The target was a DUF982 domain-containing protein from Phyllobacteriaceae.

Target sequence: MTKHFDTPVLLTDGRSLASLDDAIAALSDTGWPERGPRHDEALDICLKVRDGHRSLSEGRMALEMAAREAGNLQP

Starting minibinder: SLKEELMEKLVKEAKKIIKEFAEEYLKNASEEKKKEVIKKAKKLLDEVKKELKKEGIEDVEFSMKLFREYIEDAIKALENQ

Computed backbone of the complex, before any changes:
Amino acid sequence: MTKHFDTPVLLTDGRSLASLDDAIAALSDTGWPERGPRHDEALDICLKVRDGHRSLSEGRMALEMAAREAGNLQP
Amino acid sequence: SLKEELMEKLVKEAKKIIKEFAEEYLKNASEEKKKEVIKKAKKLLDEVKKELKKEGIEDVEFSMKLFREYIEDAIKALENQ
């Protein structure tokens, strides 16, 4: 059972991350441009959202910041 | 959950504040408008913190730190356009 964002997070490579599972997959993918502090935090938060320990909104905020940090976030 | 509902509502309010900042700041490049937006964001953060604690929600300080960082990140991105 995956949780869906109200609006997807759009990446510069054309991917549209519409769900928690999409986010975890993208953050875990070896093709993620740069794995900085925001990437590590976003993956940790998203995994905790899946476990029911954090809100989906926190996951989405962290994902957006990680994508911007990596230069991967569409404006 | 109650935390999810509160956080979703707060993200919507934050996005509204950020959008107003983008529209006003980009037109005028006003440090006064930036200060006003930051003040509104701080007020929102205080209200959120009180509500989360009132409802007995866990890990409030982490959620508030993340939310603050999110707002700051968005504002900084707009300034660097």
């Amino acid at each position: 059972m995956t949780k869906h964002f109200d609006t997807p997070v759009l990446l510069t490579d054309g991917r549209s991350l519409a769900s928690l599972d999409d986010a975890i997959a993208a953050l875990s993918d070896t093709g993620w441009p740069e794995r900085g502090p925001r990437h590590d935090e976003a993956l940790d938060i998203c995994l905790k959202v899946r476990d029911g320990h954090r809100s989906l909104s926190e996951g989405r905020m962290a994902l957006e910041m990680a994508a911007r940090e990596a230069g991967n976030l569409q404006p | 959950s109650l935390k999810e509902e509160l956080m979703e509502k707060l993200v919507k309010e934050a996005k509204k504040i950020i959008k107003e900042f983008a529209e006003e700041y980009l037109k005028n490049a006003s440090e006064e408008k930036k200060k006003e937006v930051i003040k509104k964001a701080k007020k929102l953060l205080d209200e959120v913190k009180k509500e989360l604690k009132k409802e007995g929600i866990e890990d409030v300080e982490f959620s508030m730190k993340l939310f603050r960082e999110y707002i700051e990140d968005a504002i900084k991105a707009l300034e660097n356009q």

All structures and mutation effects below were predicted by computation, not measured.

For the E4K/L66V/F67L variant, predicted affinity declined sharply. In the starting binder, L66 on helix 3 lay against target I45, E58, M61 and M65, and its neighbour F67 also touched M61. Binder E4, on helix 1, formed a salt bridge with target K3. The variant had no reliable placement on the target, perhaps because it shrank two hydrophobic side chains while reversing a paired charge. The starting design remained the running best.

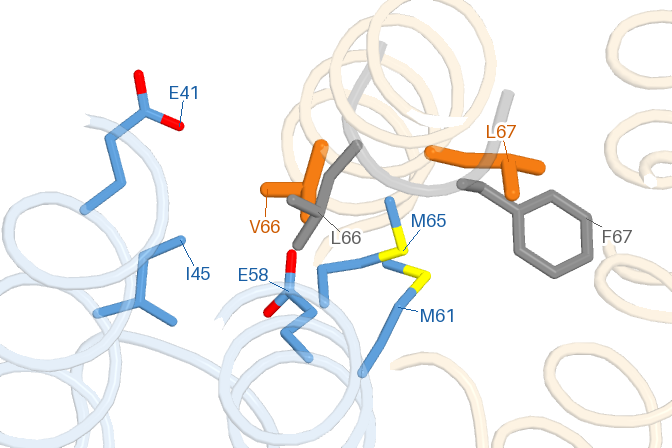
L66V and F67L near target I45, E58, M61 and M65, with old side chains gray, new ones orange and target residues blue. Dashes in these pictures mark polar contacts in a single prediction; the text follows the consensus of the predictions, so the two can differ.

Assessed for binding, K3R/L66A/Y70H was predicted to hold the target far less strongly than the running best. Binder K3 had paired with target E58, while Y70 had covered target M61 and M65 and hydrogen-bonded to E64. No dependable complex emerged. Alanine and histidine probably offered these methionines too little nonpolar surface.

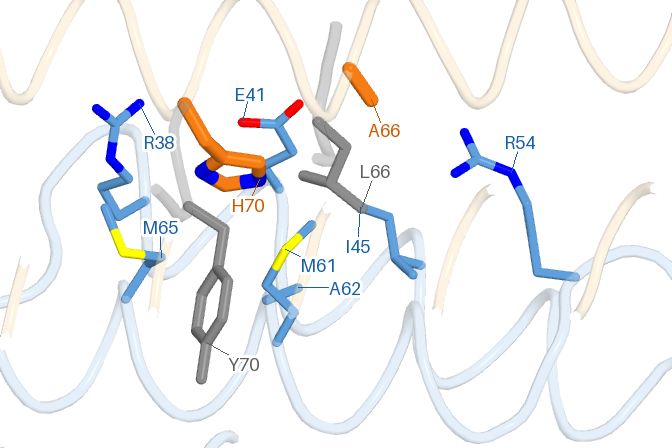
L66A and Y70H near target I45, M61, A62 and M65.

L2I/M7S/F21Y was a probable impairment to modelled binding. Of these helix 1 positions, only 7 had made steady contact, with target S55, and serine did not keep it. The binder shifted, and its K3, E4 and E8 lost contacts with target E58, S55 and S57, respectively. Methionine may have braced this helix, although the other two mutations could have acted through the fold.

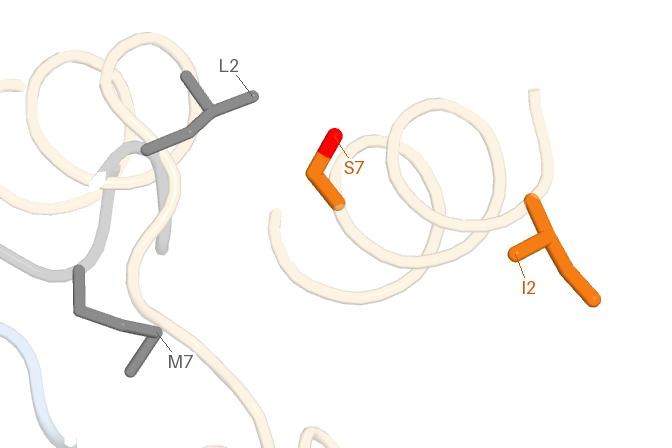
M7S and L2I, with the old binder superimposed on the new pose and no target residue near enough to draw.

The computed verdict on E4D/D59K/L66V was strongly detrimental. Binder D59, in a loop, had formed a salt bridge with target R54, which lysine would be expected to repel. The other mutations shortened side chains that had reached target K3 and the patch around I45. With no trustworthy pose, the contribution of each was unclear.

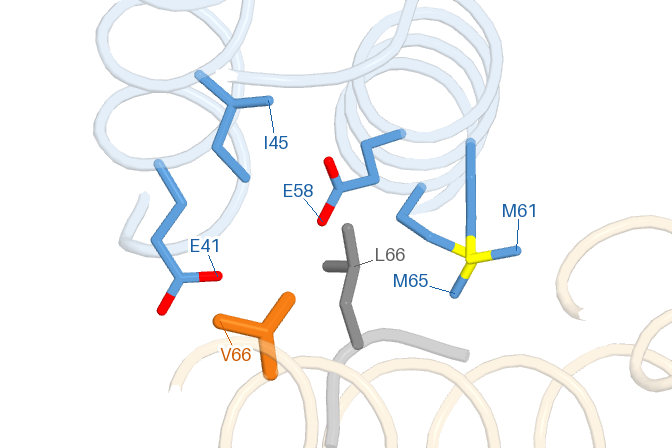
L66V beside target E41, I45, E58, M61 and M65.

The predicted effect of E8I/L66R/A74G on binding was strongly negative. Binder E8 had made a backbone hydrogen bond to target S57, and A74 had only grazed target R68. The variant could not be placed with confidence. Arginine at 66 was a plausible cause, since it put a charge where leucine had met mostly nonpolar side chains.

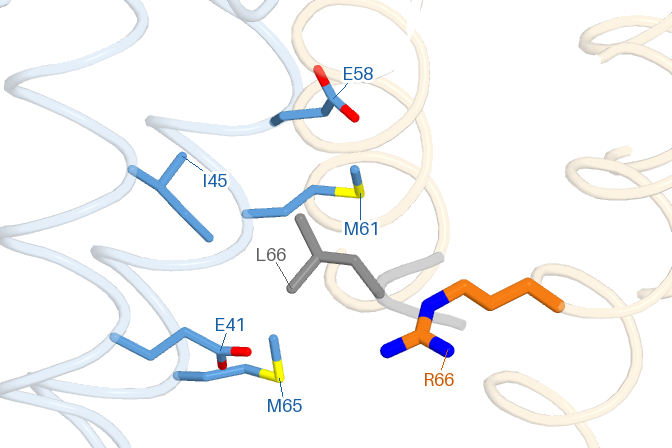
L66R overlaid on the earlier pose, near target I45, E58, M61 and M65.

For E8T/K15L/E69K, computed affinity fell steeply. The first two mutations removed binder charges that had sat near like charges on target D6 and R60. Binder E69 had also been near a like charge, target E41, but it bridged to R38 and rested against M65. No convincing complex formed, suggesting that a lysine facing R38 may have cost more than any relief from repulsion.

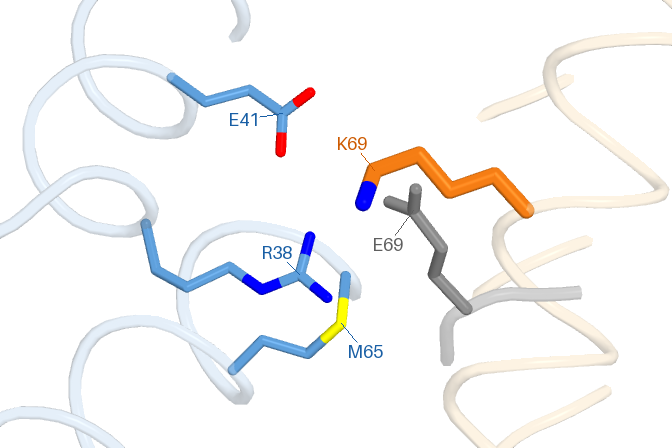
E69K overlaid on the earlier pose, near target R38, E41 and M65.

The E8Q/L66R/A74P variant was expected to bind much less strongly than the running best. Its position on the target was uncertain. Arginine again replaced the leucine that had met target I45, M61 and M65, and proline, which lacks a backbone hydrogen-bond donor, may also have distorted helix 3.

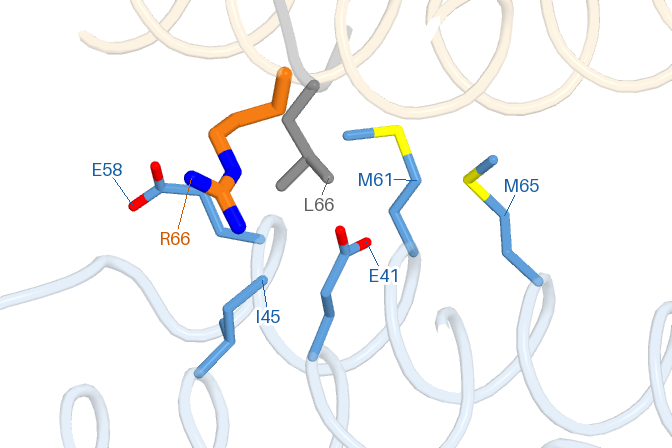
L66R beside target E41, I45, E58, M61 and M65.

E8L/F67Y/A77D came out as a probable large impairment in the prediction. Binder L8 lay against target S57, without glutamate's backbone hydrogen bond. Y67 kept the contact with target M61, and D77 added a salt bridge to target R68. Elsewhere, binder K3 lost its bridge to target E58, and D73 stopped packing against R68. The new ion pair was evidently not enough, though these contacts did not fully explain so large a drop.

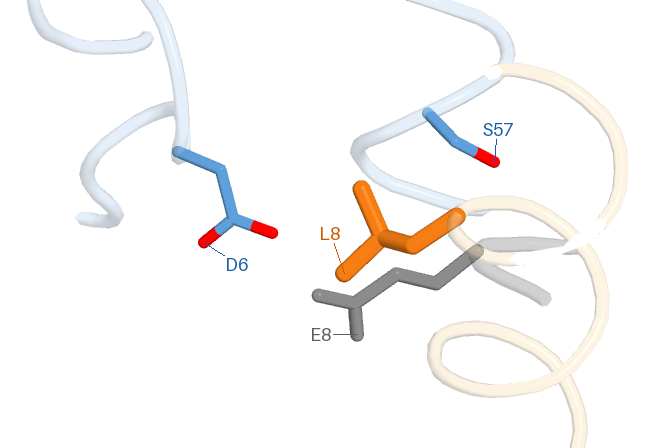
E8L beside target D6 and S57.

K3N/V11L/L66K was evaluated next, and the predicted verdict was highly detrimental. Binder K3 had paired with target E58, and both V11 and L66 had touched target M61. No reliable arrangement was found. Like arginine, lysine at 66 seemed poorly suited to this hydrophobic patch, despite the acidic target residues nearby.

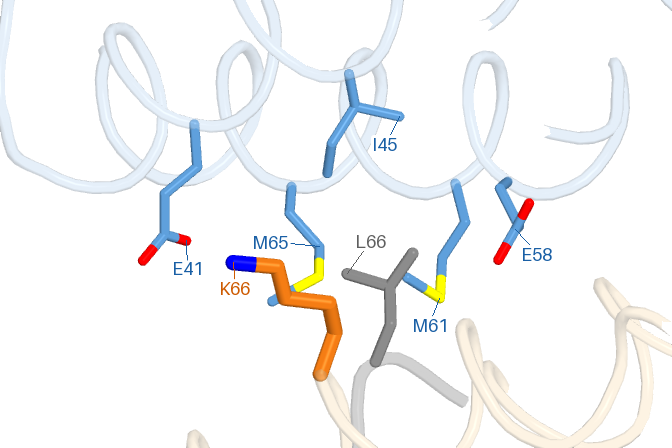
L66K beside target E41, I45, E58, M61 and M65.

The effect of E4G/L66N/Y70D on modelled binding was heavily negative. The variant gave up the glutamate that had paired with target K3, and made both large side chains over target M61 and M65 small and polar. It had no well-defined pose. Aspartate at 70 might also have repelled target E64, the tyrosine's hydrogen-bond partner.

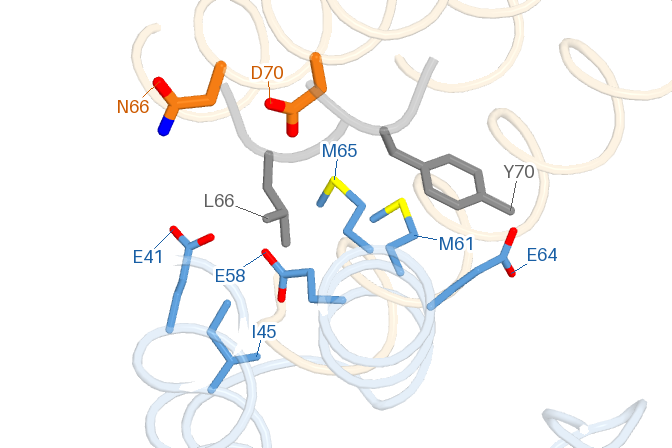
L66N and Y70D overlaid on the earlier pose, near target I45, M61, E64 and M65.

For L66V/E69D/Y70D, expected affinity dropped a long way. These three helix 3 residues had all touched target M65, and each was shortened. The complex was too uncertain to read new contacts from. Aspartate preserved the charge at 69 but may have lacked the reach to target R38.

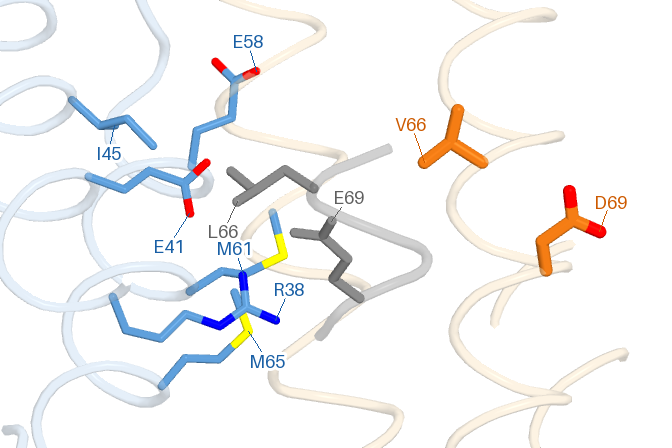
L66V and E69D overlaid on the earlier pose, near target R38, I45, M61 and M65.

On assessment, E4L/K15W/L66M was predicted to bind far more weakly than the running best. Binder M66 still met target I45, E58 and M61, but touched A62 in place of M65. L4 lost the bridge to target K3 and only brushed G52, while W15 found no lasting partner. Binder K3 and M7 also let go of target E58 and S55. Keeping position 66 hydrophobic was therefore insufficient here, possibly because helix 1 had loosened.

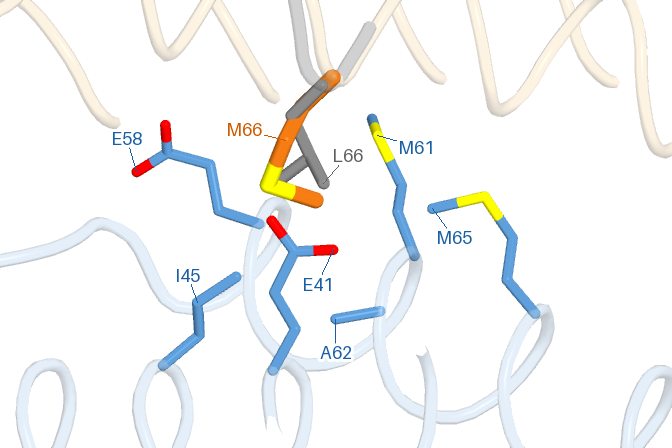
L66M beside target I45, E58, M61, A62 and M65.

D59E/S63K/Y70N was a probable severe impairment to computed binding. Binder D59 had paired with target R54, S63 had hydrogen-bonded to target E58, and Y70 had lain over the target methionines. No credible pose remained even with L66 intact. Loss of the aromatic ring or crowding by lysine at 63 could have been responsible.

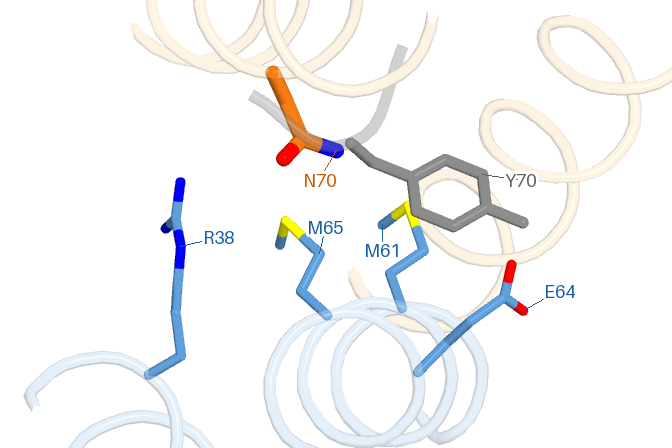
Y70N overlaid on the earlier pose, near target R38, M61, E64 and M65.

The predicted verdict on V11L/K15R/D73E was beneficial. On helix 3, D73 had formed a salt bridge with target R68, whereas the longer E73 bridged to both R38 and R68 and still touched M65. Binder V11 had met target M61 and K15 had sat near target R60, but neither replacement made steady contact, and binder A77 came away from R68. Glutamate's extra reach was a plausible source of the gain, though it was not tested alone. This variant became the running best.

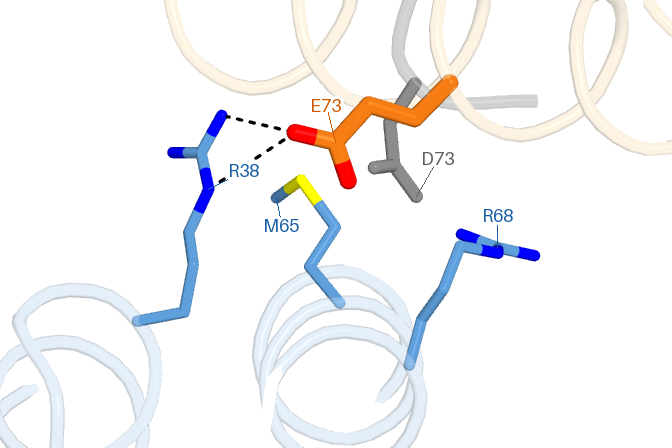
D73E beside target R38, M65 and R68.

Added to that design, L44V/M64Y/L78I had a positive effect on predicted binding. In the running best, L44 on helix 2 had touched target M61. Valine made no steady contact, nor did binder positions 64 and 78 before or after mutation. Binder L11, however, gained packing against target R60. The mutations may have adjusted how the helices sat together, but their own contacts did not explain the improvement. All three were carried forward.

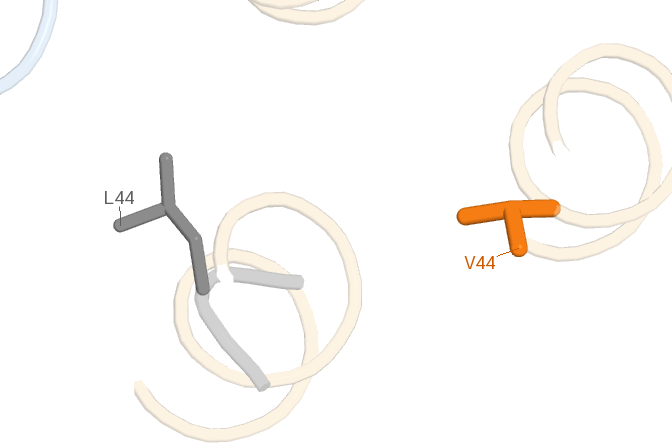
L44V, with the old binder superimposed on the new pose and no target residue near enough to draw.

For F62K/Y70H/E73D, predicted affinity declined greatly. Binder F62 had rested against target I45 and R54, where lysine would lose aromatic packing and bring a like charge near the arginine. Histidine shrank the ring at 70, and aspartate shortened the side chain that had reached target R38. The variant had no dependable placement, and the running best stood.

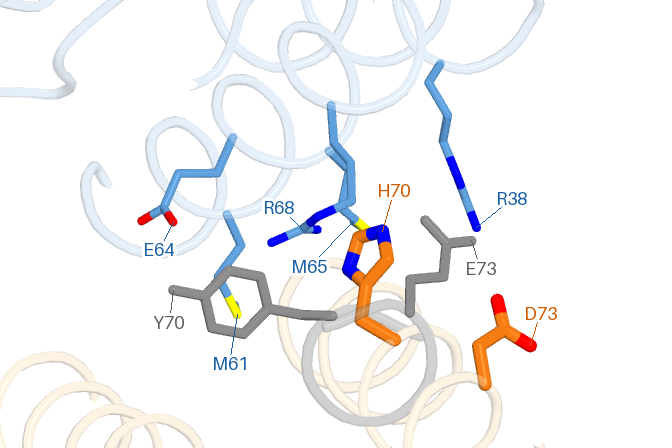
Y70H and E73D overlaid on the earlier pose, near target R38, M61, E64, M65 and R68.

The best design overall carried V11L/K15R/L44V/M64Y/D73E/L78I. It was predicted to bind far better than the start, with a confidently modelled interface.

Final sequence: SLKEELMEKLLKEARKIIKEFAEEYLKNASEEKKKEVIKKAKKVLDEVKKELKKEGIEDVEFSYKLFREYIEEAIKAIENQ

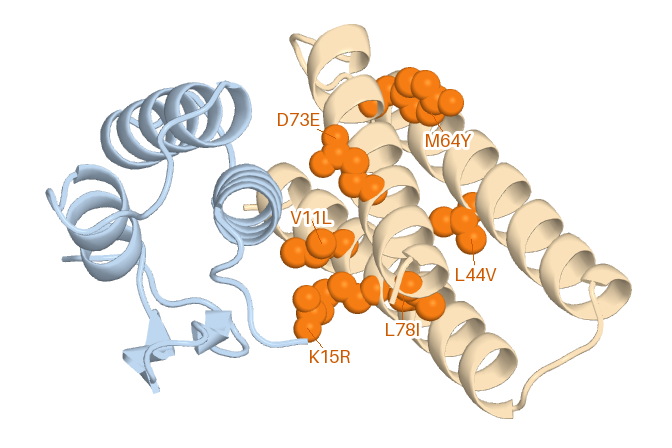
The final complex, with the target pale blue, the binder pale orange and side chains that differ from the start as orange spheres.

The predictions favored a binder whose helix 3 covered target I45, M61 and M65 with large nonpolar or aromatic side chains: F62, L66, F67 and Y70. Polar partners surrounded this core. Binder D59 paired with target R54, S63 and Y70 hydrogen-bonded to target E58 and E64, and E69 and E73 both paired with target R38, although the bridge to R68 was absent from the final model. On helix 1, hydrophobic M7 lay against target S55 and E58, and L11 against S57, R60 and M61. Binder E8 kept its backbone hydrogen bond to target S57, while basic K12 and R15 paired with target D6 and E64.

Because mutations always came in groups, single-position preferences remained inferences. Still, every variant that altered binder L66 or Y70 fared far worse, and none that removed the like-charge pairings at E8 or E69 improved. The predictions thus favored keeping the hydrophobic core, with a long acidic side chain at 73 and conservative changes around the edge. They disfavored shrinking the core residues, making them polar or charged, and reversing the charges that faced the target's arginines.